An arginine with a long, positively charged side chain sits in a helix at one end of this binding site, near a stretch of nonpolar residues. The target is the addiction module toxin RelE from Candidatus Peregrinibacteria, possibly just one domain of it, and the binder is an 86-residue minibinder.

Target sequence: MPQLEFSRQFLKDVRKWRKSGQSMSLFNGFTGVIAHTWPPPKKYEPHILLGPFEGVWDVHLRQNWVLLLRFHAGIVRFLRMGTHADTILHLKHN

Starting binder: MTLKELHELMLKLLLEAFKGREKAWVGMMSPIMEEDKKGASKKEKKEIVKKFKKEKKEFLKTNKKIKKEAIKELKEKFKKEEKEAQ

Predicted complex (target, then binder):
Amino acid sequence: MPQLEFSRQFLKDVRKWRKSGQSMSLFNGFTGVIAHTWPPPKKYEPHILLGPFEGVWDVHLRQNWVLLLRFHAGIVRFLRMGTHADTILHLKHN
Amino acid sequence: MTLKELHELMLKLLLEAFKGREKAWVGMMSPIMEEDKKGASKKEKKEIVKKFKKEKKEFLKTNKKIKKEAIKELKEKFKKEEKEAQ
């Protein structure tokens, strides 16, 4: 039963996403799925990043809508949300 | 622990996971709503709260649908395991 945590930067990313007029419905669905399923199903194209971001999961809610998260000790921590460019560049600074 | 006791525990844990999702959603969205209100006019604050309430209703519908599907799948798995244990 994973618990969800949201970083401060993730909250800023969500706020930005909502200001663009984009729906949060796919994100809401994703959080429901991971209440009972880990790793995320294949449709989200889940994979673990390597190198300096080792242990960070990259998940696609749809084309160019990416979540970066960690899973450890029954906790899913949401790190970043946005486009590929926005999420990868900002992960290097957090 | 019997098979029946294990199945009851698994269902309880699943239900607790979904109960926690509303709290998690509110915990994420409330700080965002408060940040949006900073510097907003009285009219803008009213629209921000209205949008939050609409989004919460949409979240609750999605969460309920996924919970129902997950419970159904888990119970089907339970029936299969009970058959195999006989």

That arginine is the target's R18. The binder's first helix runs from there past target V14, L11, F6 and L4 to A35 and H36, while its second helix covers target N28, G29 and G32. All structures and binding outcomes here come from computation, and none from measurement. Each variant is compared with the baseline, the best design up to that point, and substitutions always refer to the binder.

## Variant 1: M28R

Binder M28, in the first helix, rests against target F6, L11 and F27. With arginine in its place, the design is predicted to bind far worse, and no reliable complex emerges. The likely cause is burial of a charge among nonpolar side chains, which cannot replace the water it gives up.

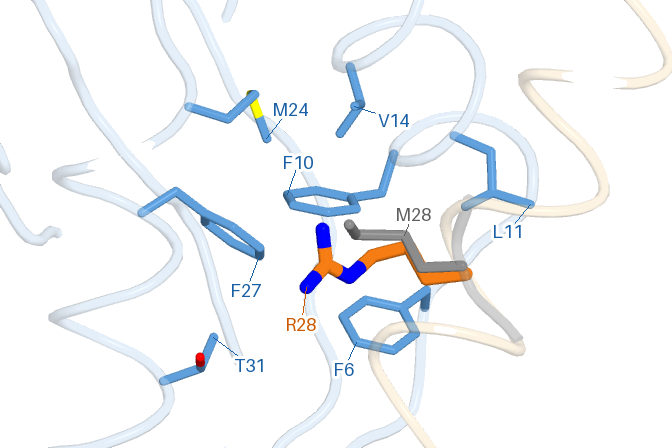
M28R is overlaid on the baseline pose near target F6, L11 and F27, with the old side chain gray, the new one orange and target residues blue. These views use one predicted model apiece and draw its polar contacts as dashes; the text follows the consensus of the predictions, so the two can differ.

## Variant 2: K37L

Binder K37, also in the first helix, has no lasting contact with the target. Predicted affinity is essentially unchanged by leucine. The new residue finds no partner either, which probably explains the indifference, and K37 stays.

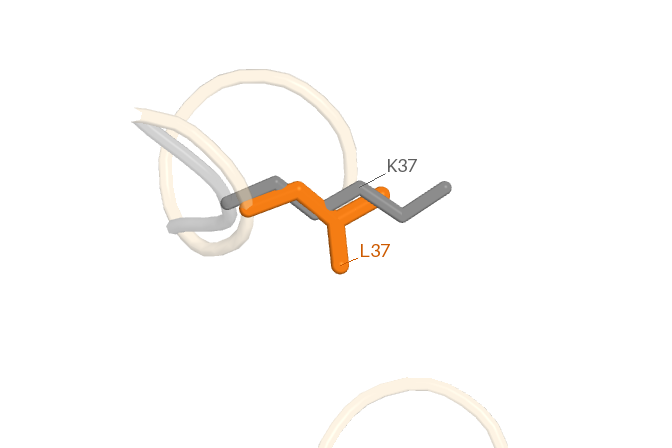
K37L is shown with no target residue near enough to draw.

## Variant 3: F18L/N63T

Binder F18 lies against target G32, A35 and H36, while N63 in the second helix grazes G32. The pair is expected to enhance affinity and becomes the baseline. Yet binder L18 only brushes target A35, and T63 makes no steady contact. Binder R21 also loses its hydrogen bond to the target's T31 backbone, and binder I66 and A70 leave target G29 and H36, respectively. These contacts do not explain the gain.

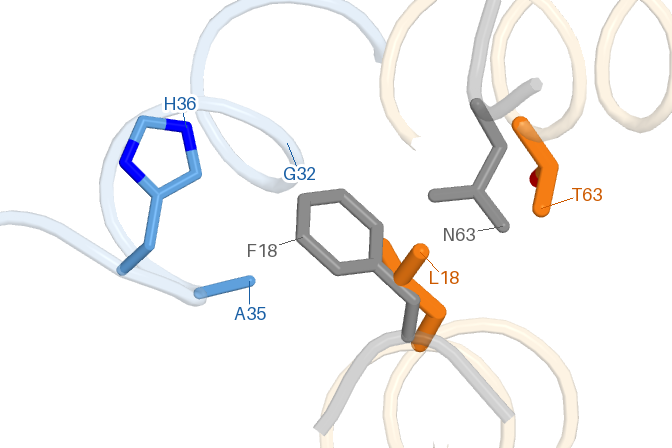
F18L and N63T are shown with target G32, A35 and H36.

## Variant 4: L14M/E16M

Binder L14 now just reaches target H36, and E16 has no regular partner. This variant is predicted to bind about as well as the baseline and is not kept. Binder M14 loses its contact, M16 skims target M1, and A17 settles against target A35. These small changes at the rim may cancel out.

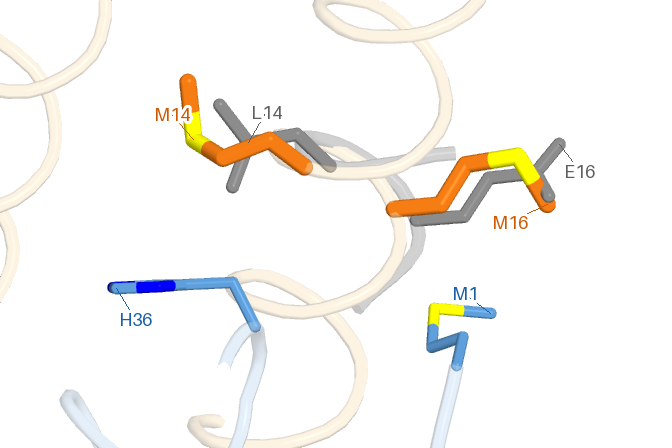
L14M and E16M appear beside target M1 and H36.

## Variant 5: I32W/K51Q/I66S

Binder I32 contacts target V14 and R15, K51 sits near the like charge of target R18, and I66 covers target G32. Predicted affinity falls sharply, leaving no dependable pose. Tryptophan may be too bulky and serine may give up useful nonpolar surface, masking any benefit of removing the lysine's repulsion.

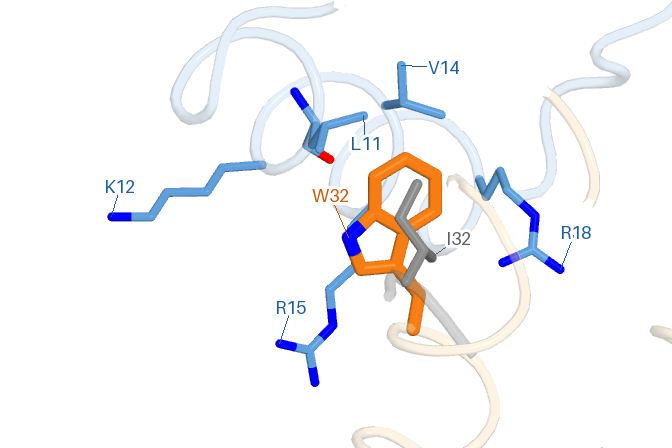
I32W is shown near target L11, V14, R15 and R18.

## Variant 6: L13A/A24S/E35P

Binder L13 grazes target M1, A24 nestles against target L4 and F6, and E35 lies along target R15. Together the substitutions are expected to reduce affinity greatly, and the binder cannot be placed with confidence. Proline tends to disrupt helices, and serine brings a hydroxyl to a nonpolar spot, so either could be responsible.

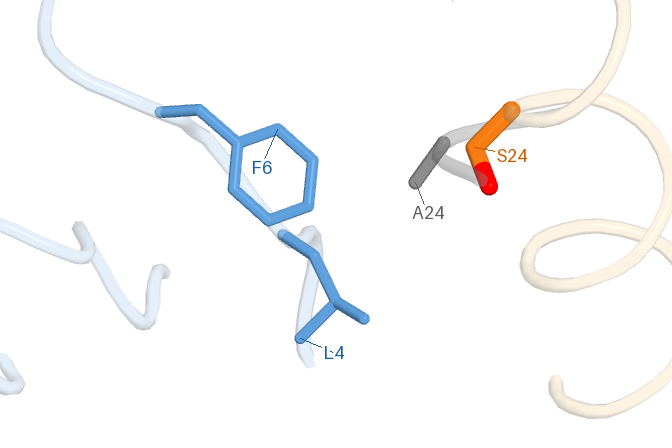
A24S is overlaid on the baseline pose beside target L4 and F6.

## Variant 7: W25N/M28K

Binder W25 hydrogen-bonds to target N28, and binder M28 occupies the patch formed by target F6, L11 and F27. The variant is predicted to bind much worse, with no trustworthy arrangement of the chains. Lysine plausibly meets the same burial problem as arginine, although the loss of tryptophan may contribute.

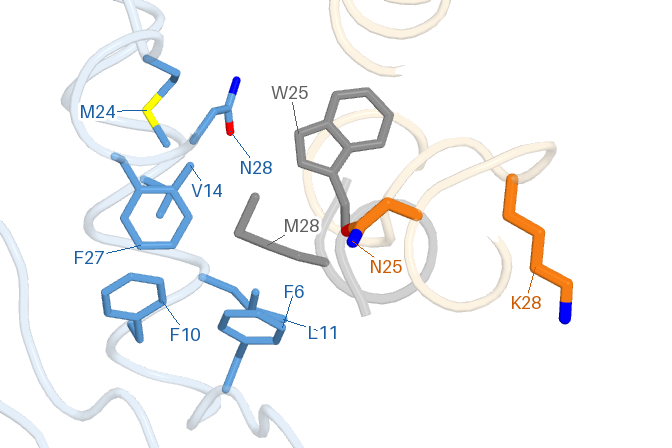
W25N and M28K are overlaid on the baseline pose near target F6, L11, F27 and N28.

## Variant 8: A17L/D36Y

Binder A17 touches target M1, and binder D36 forms salt bridges with target R15 and R18. Predicted affinity falls steeply, and the pose becomes uncertain. Tyrosine cannot supply the negative charge that complements those arginines, and leucine may crowd a space that suits alanine.

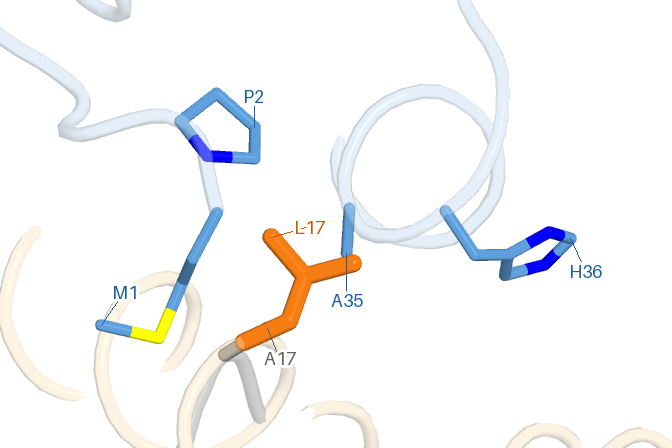
A17L is overlaid on the baseline pose near target M1, P2, A35 and H36.

## Variant 9: E16F/M28W

Binder E16 has no steady contact, whereas M28 meets target F6, L11 and F27. A large reduction in affinity is expected, and no convincing complex forms. Tryptophan is largely nonpolar, so this patch may demand the right size and flexibility too, though E16F could share the blame.

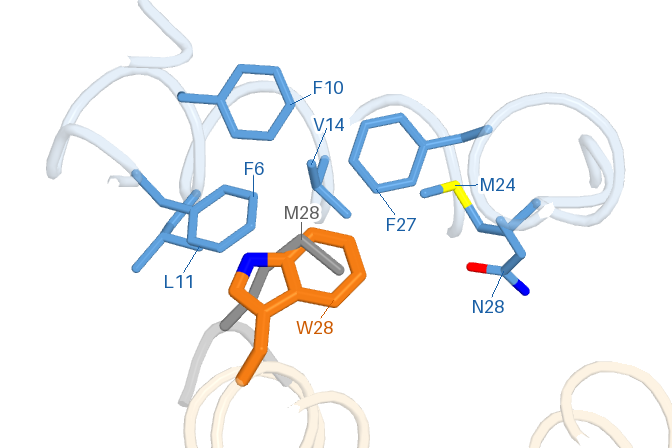
M28W is shown among target F6, F10, L11, V14 and F27.

## Variant 10: M29Q

Binder M29 leans on target R18. Glutamine, despite its similar length, is predicted to bind far worse here. It keeps no steady contact, the binder shifts, and binder D36 loses its salt bridge to target R18. Methionine's nonpolar surface may hold the arginine in position for that pairing.

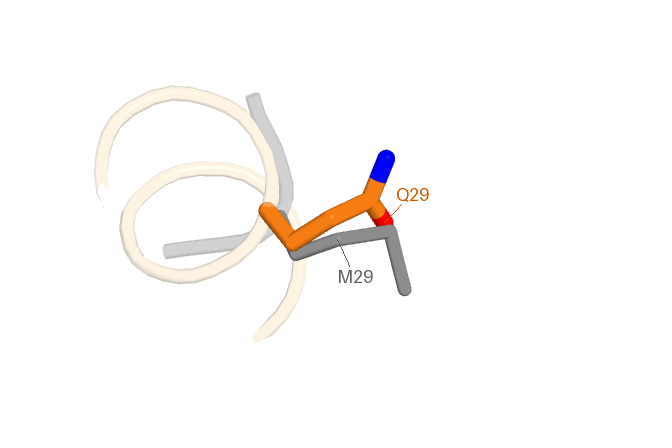
M29Q is shown with the old binder laid onto the new pose and no target residue close enough to draw.

## Variant 11: I32F/E55D

Binder I32 fits against target V14 and R15, and E55 reaches from the second helix to form a salt bridge with target R18. Both substitutions preserve chemical class, yet predicted affinity falls a long way and the binder has no reliable placement. Geometry may be the reason: an aromatic ring again replaces isoleucine, and aspartate has less reach than glutamate.

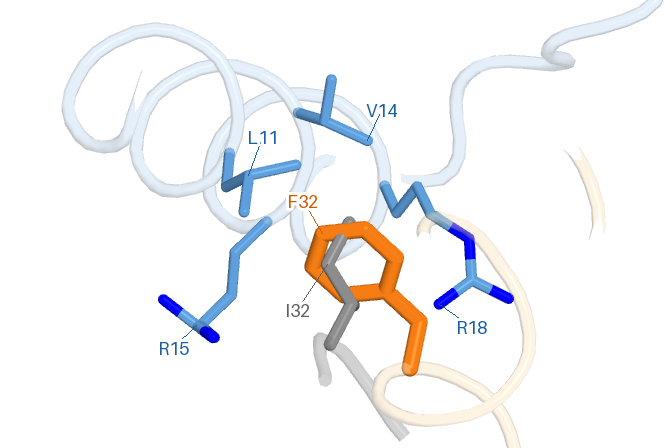
I32F appears with target L11, V14, R15 and R18.

## Variant 12: E16K/R21W

Binder E16 has no steady partner. In this baseline, binder R21 hydrogen-bonds to target T31 and the backbone of target N28, and lies across target T31 and G32. The variant is predicted to bind worse. Binder W21 keeps the contacts with target T31 and G32 and adds A35, but loses the backbone bond, while K16 stays unengaged. Binder L14 gains target M1 as A24 leaves target L4, hinting that the large ring alters how the helix sits.

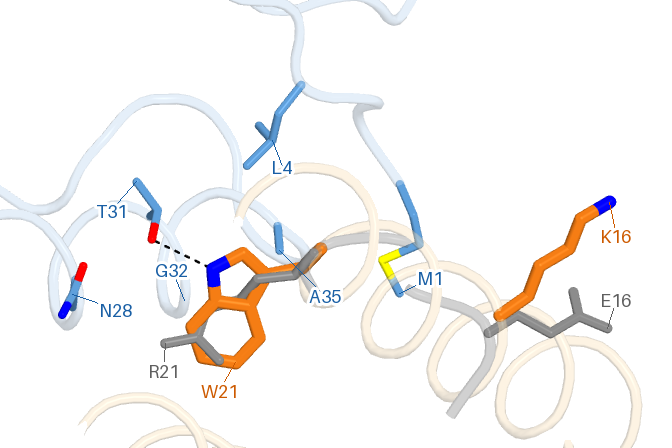
E16K and R21W are shown with target M1, L4, N28, T31, G32 and A35.

## Variant 13: R21V/P31T/T62I

Binder R21 has its hydrogen bonds to target N28 and T31, binder P31 brushes target L11, and T62 makes no lasting contact. Predicted affinity rises, and all three substitutions enter the baseline.

Binder V21 nestles among target L4, T31 and A35, I62 reaches target S25 and N28, and the binder's new T31 still only brushes target L11. Binder A17 and L18 gain packing against target A35, and L18 against target G32, although A24 loses target L4 and F6. New nonpolar packing may outweigh the lost hydrogen bonds, and removing proline may steady the helix, but their shares cannot be separated.

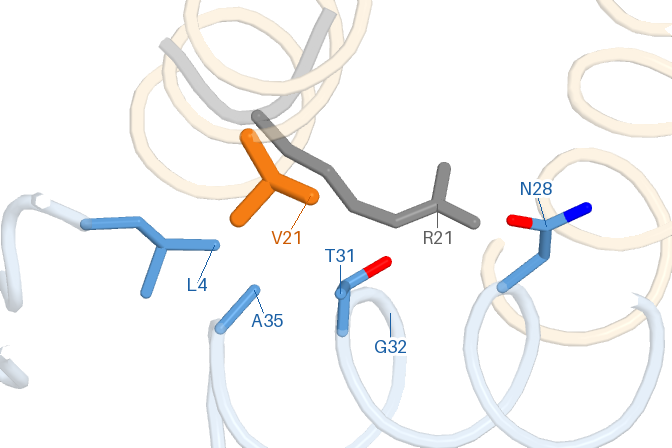
R21V is shown near target L4, N28, T31, G32 and A35.

## Variant 14: L18F

Binder L18 now rests on target G32 and A35. Restoring phenylalanine is expected to enhance affinity, and this becomes the baseline. The ring extends to target H36, and binder A24 regains target L4 and F6. Glycine and alanine leave a low surface that a broad ring can plausibly cover well. The predicted gain in variant 3 may therefore have come from N63T, or the preference at binder position 18 may depend on its neighbors.

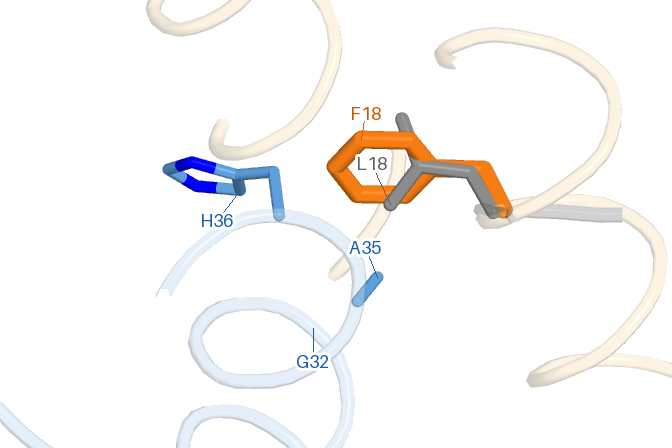
L18F is shown with target G32, A35 and H36.

## Variant 15: L14H/D36I/E58K

Binder L14 contacts target H36, D36 pairs with target R15 and R18, and E58 hydrogen-bonds to target S25. This combination is predicted to bind much worse and yields no credible pose. Losing the salt bridges is a likely contributor, and E58K adds positive charge facing an arginine-bearing site.

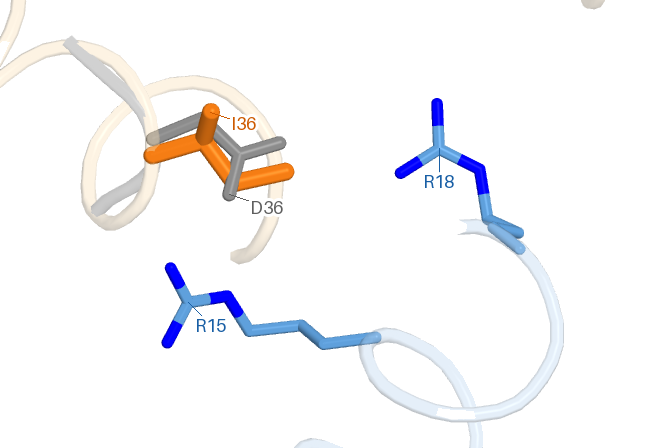
D36I is overlaid on the baseline pose beside target R15 and R18.

## Variant 16: D36M/I66M

Binder D36 bridges target R15 and R18, while I66 covers target G29, G32 and V33. Predicted affinity falls heavily. Binder M36 only grazes the arginines, and M66 keeps the glycines but loses target V33. Binder A17, F18 and A24 lose target A35, G32 and F6, respectively. Every variant lacking D36 has fared badly, suggesting that its charge matters, although each carries other substitutions.

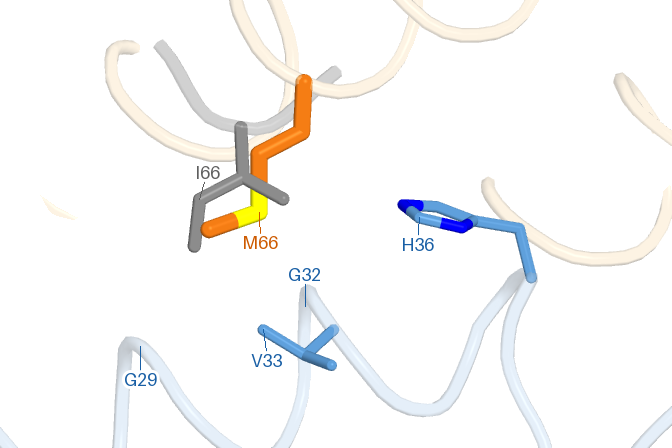
I66M appears with target G29, G32, V33 and H36.

## Variant 17: F59M

Binder F59, in the second helix, lies against target N28. Methionine is expected to reduce affinity drastically, and the position of the binder becomes unclear. Since both residues are nonpolar, the ring's flat, rigid shape probably matters, either against the target or in bracing the binder's helices.

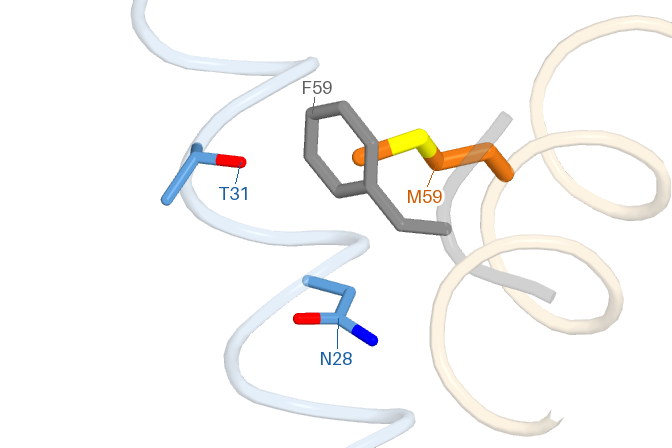
F59M is overlaid on the baseline pose near target N28 and T31.

## Variant 18: E16V/I62A/I66L

Binder E16 skims target M1, I62 contacts target S25 and N28, and I66 spans target G29, G32 and V33. The variant is predicted to bind worse. Binder V16 and A62 have no steady partners, and L66 retains only target G32. Binder A17 also leaves target A35, and E58 loses its hydrogen bond to target S25. Thinner packing along the second helix is a reasonable explanation.

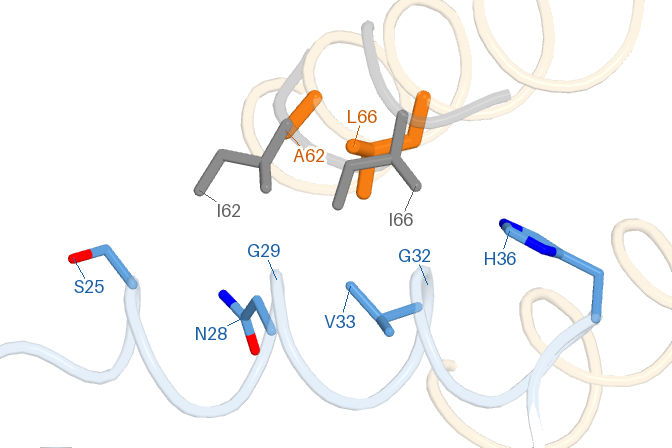
I62A and I66L are shown with target S25, N28, G29, G32, V33 and H36.

## What this target wants

The best design overall is variant 14, which carries R21V/P31T/T62I/N63T relative to the start. It is predicted to bind far better than the starting binder, with a confidently modelled interface.

Final binder: MTLKELHELMLKLLLEAFKGVEKAWVGMMSTIMEEDKKGASKKEKKEIVKKFKKEKKEFLKITKKIKKEAIKELKEKFKKEEKEAQ

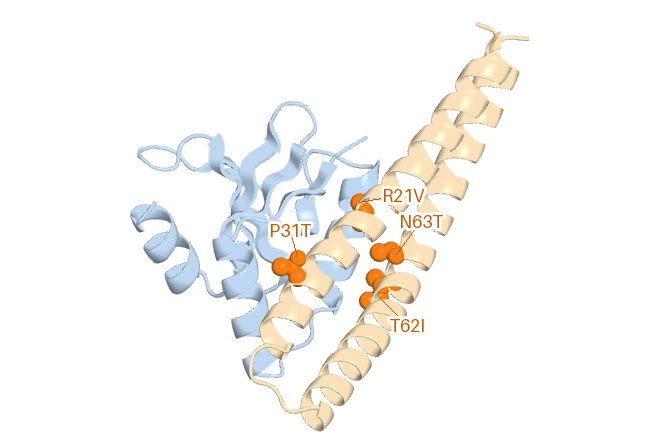
The final complex shows the target in pale blue and the binder in pale orange, with side chains that differ from the start as orange spheres.

At the center, the predictions favor flexible, nonpolar M28 on the binder, against target F6, F10, L11 and F27, with small A24 beside target L4 and F6. Around target R15 and R18, they favor the binder's acidic D36 and E55 together with nonpolar M29 and I32. Over the target helix from S25 to H36, they favor the binder's aromatic F18 and F59, compact V21, and branched I62 and I66, with W25 and E58 supplying hydrogen bonds.

Single substitutions give the clearest evidence, at binder positions 18, 28, 29 and 59; the other preferences are inferred from combined changes. The predictions argue against charge at binder position 28, bulky rings at 21, 28 or 32, a polar replacement for M29, and loss of the ring at 59 or the acid at 36.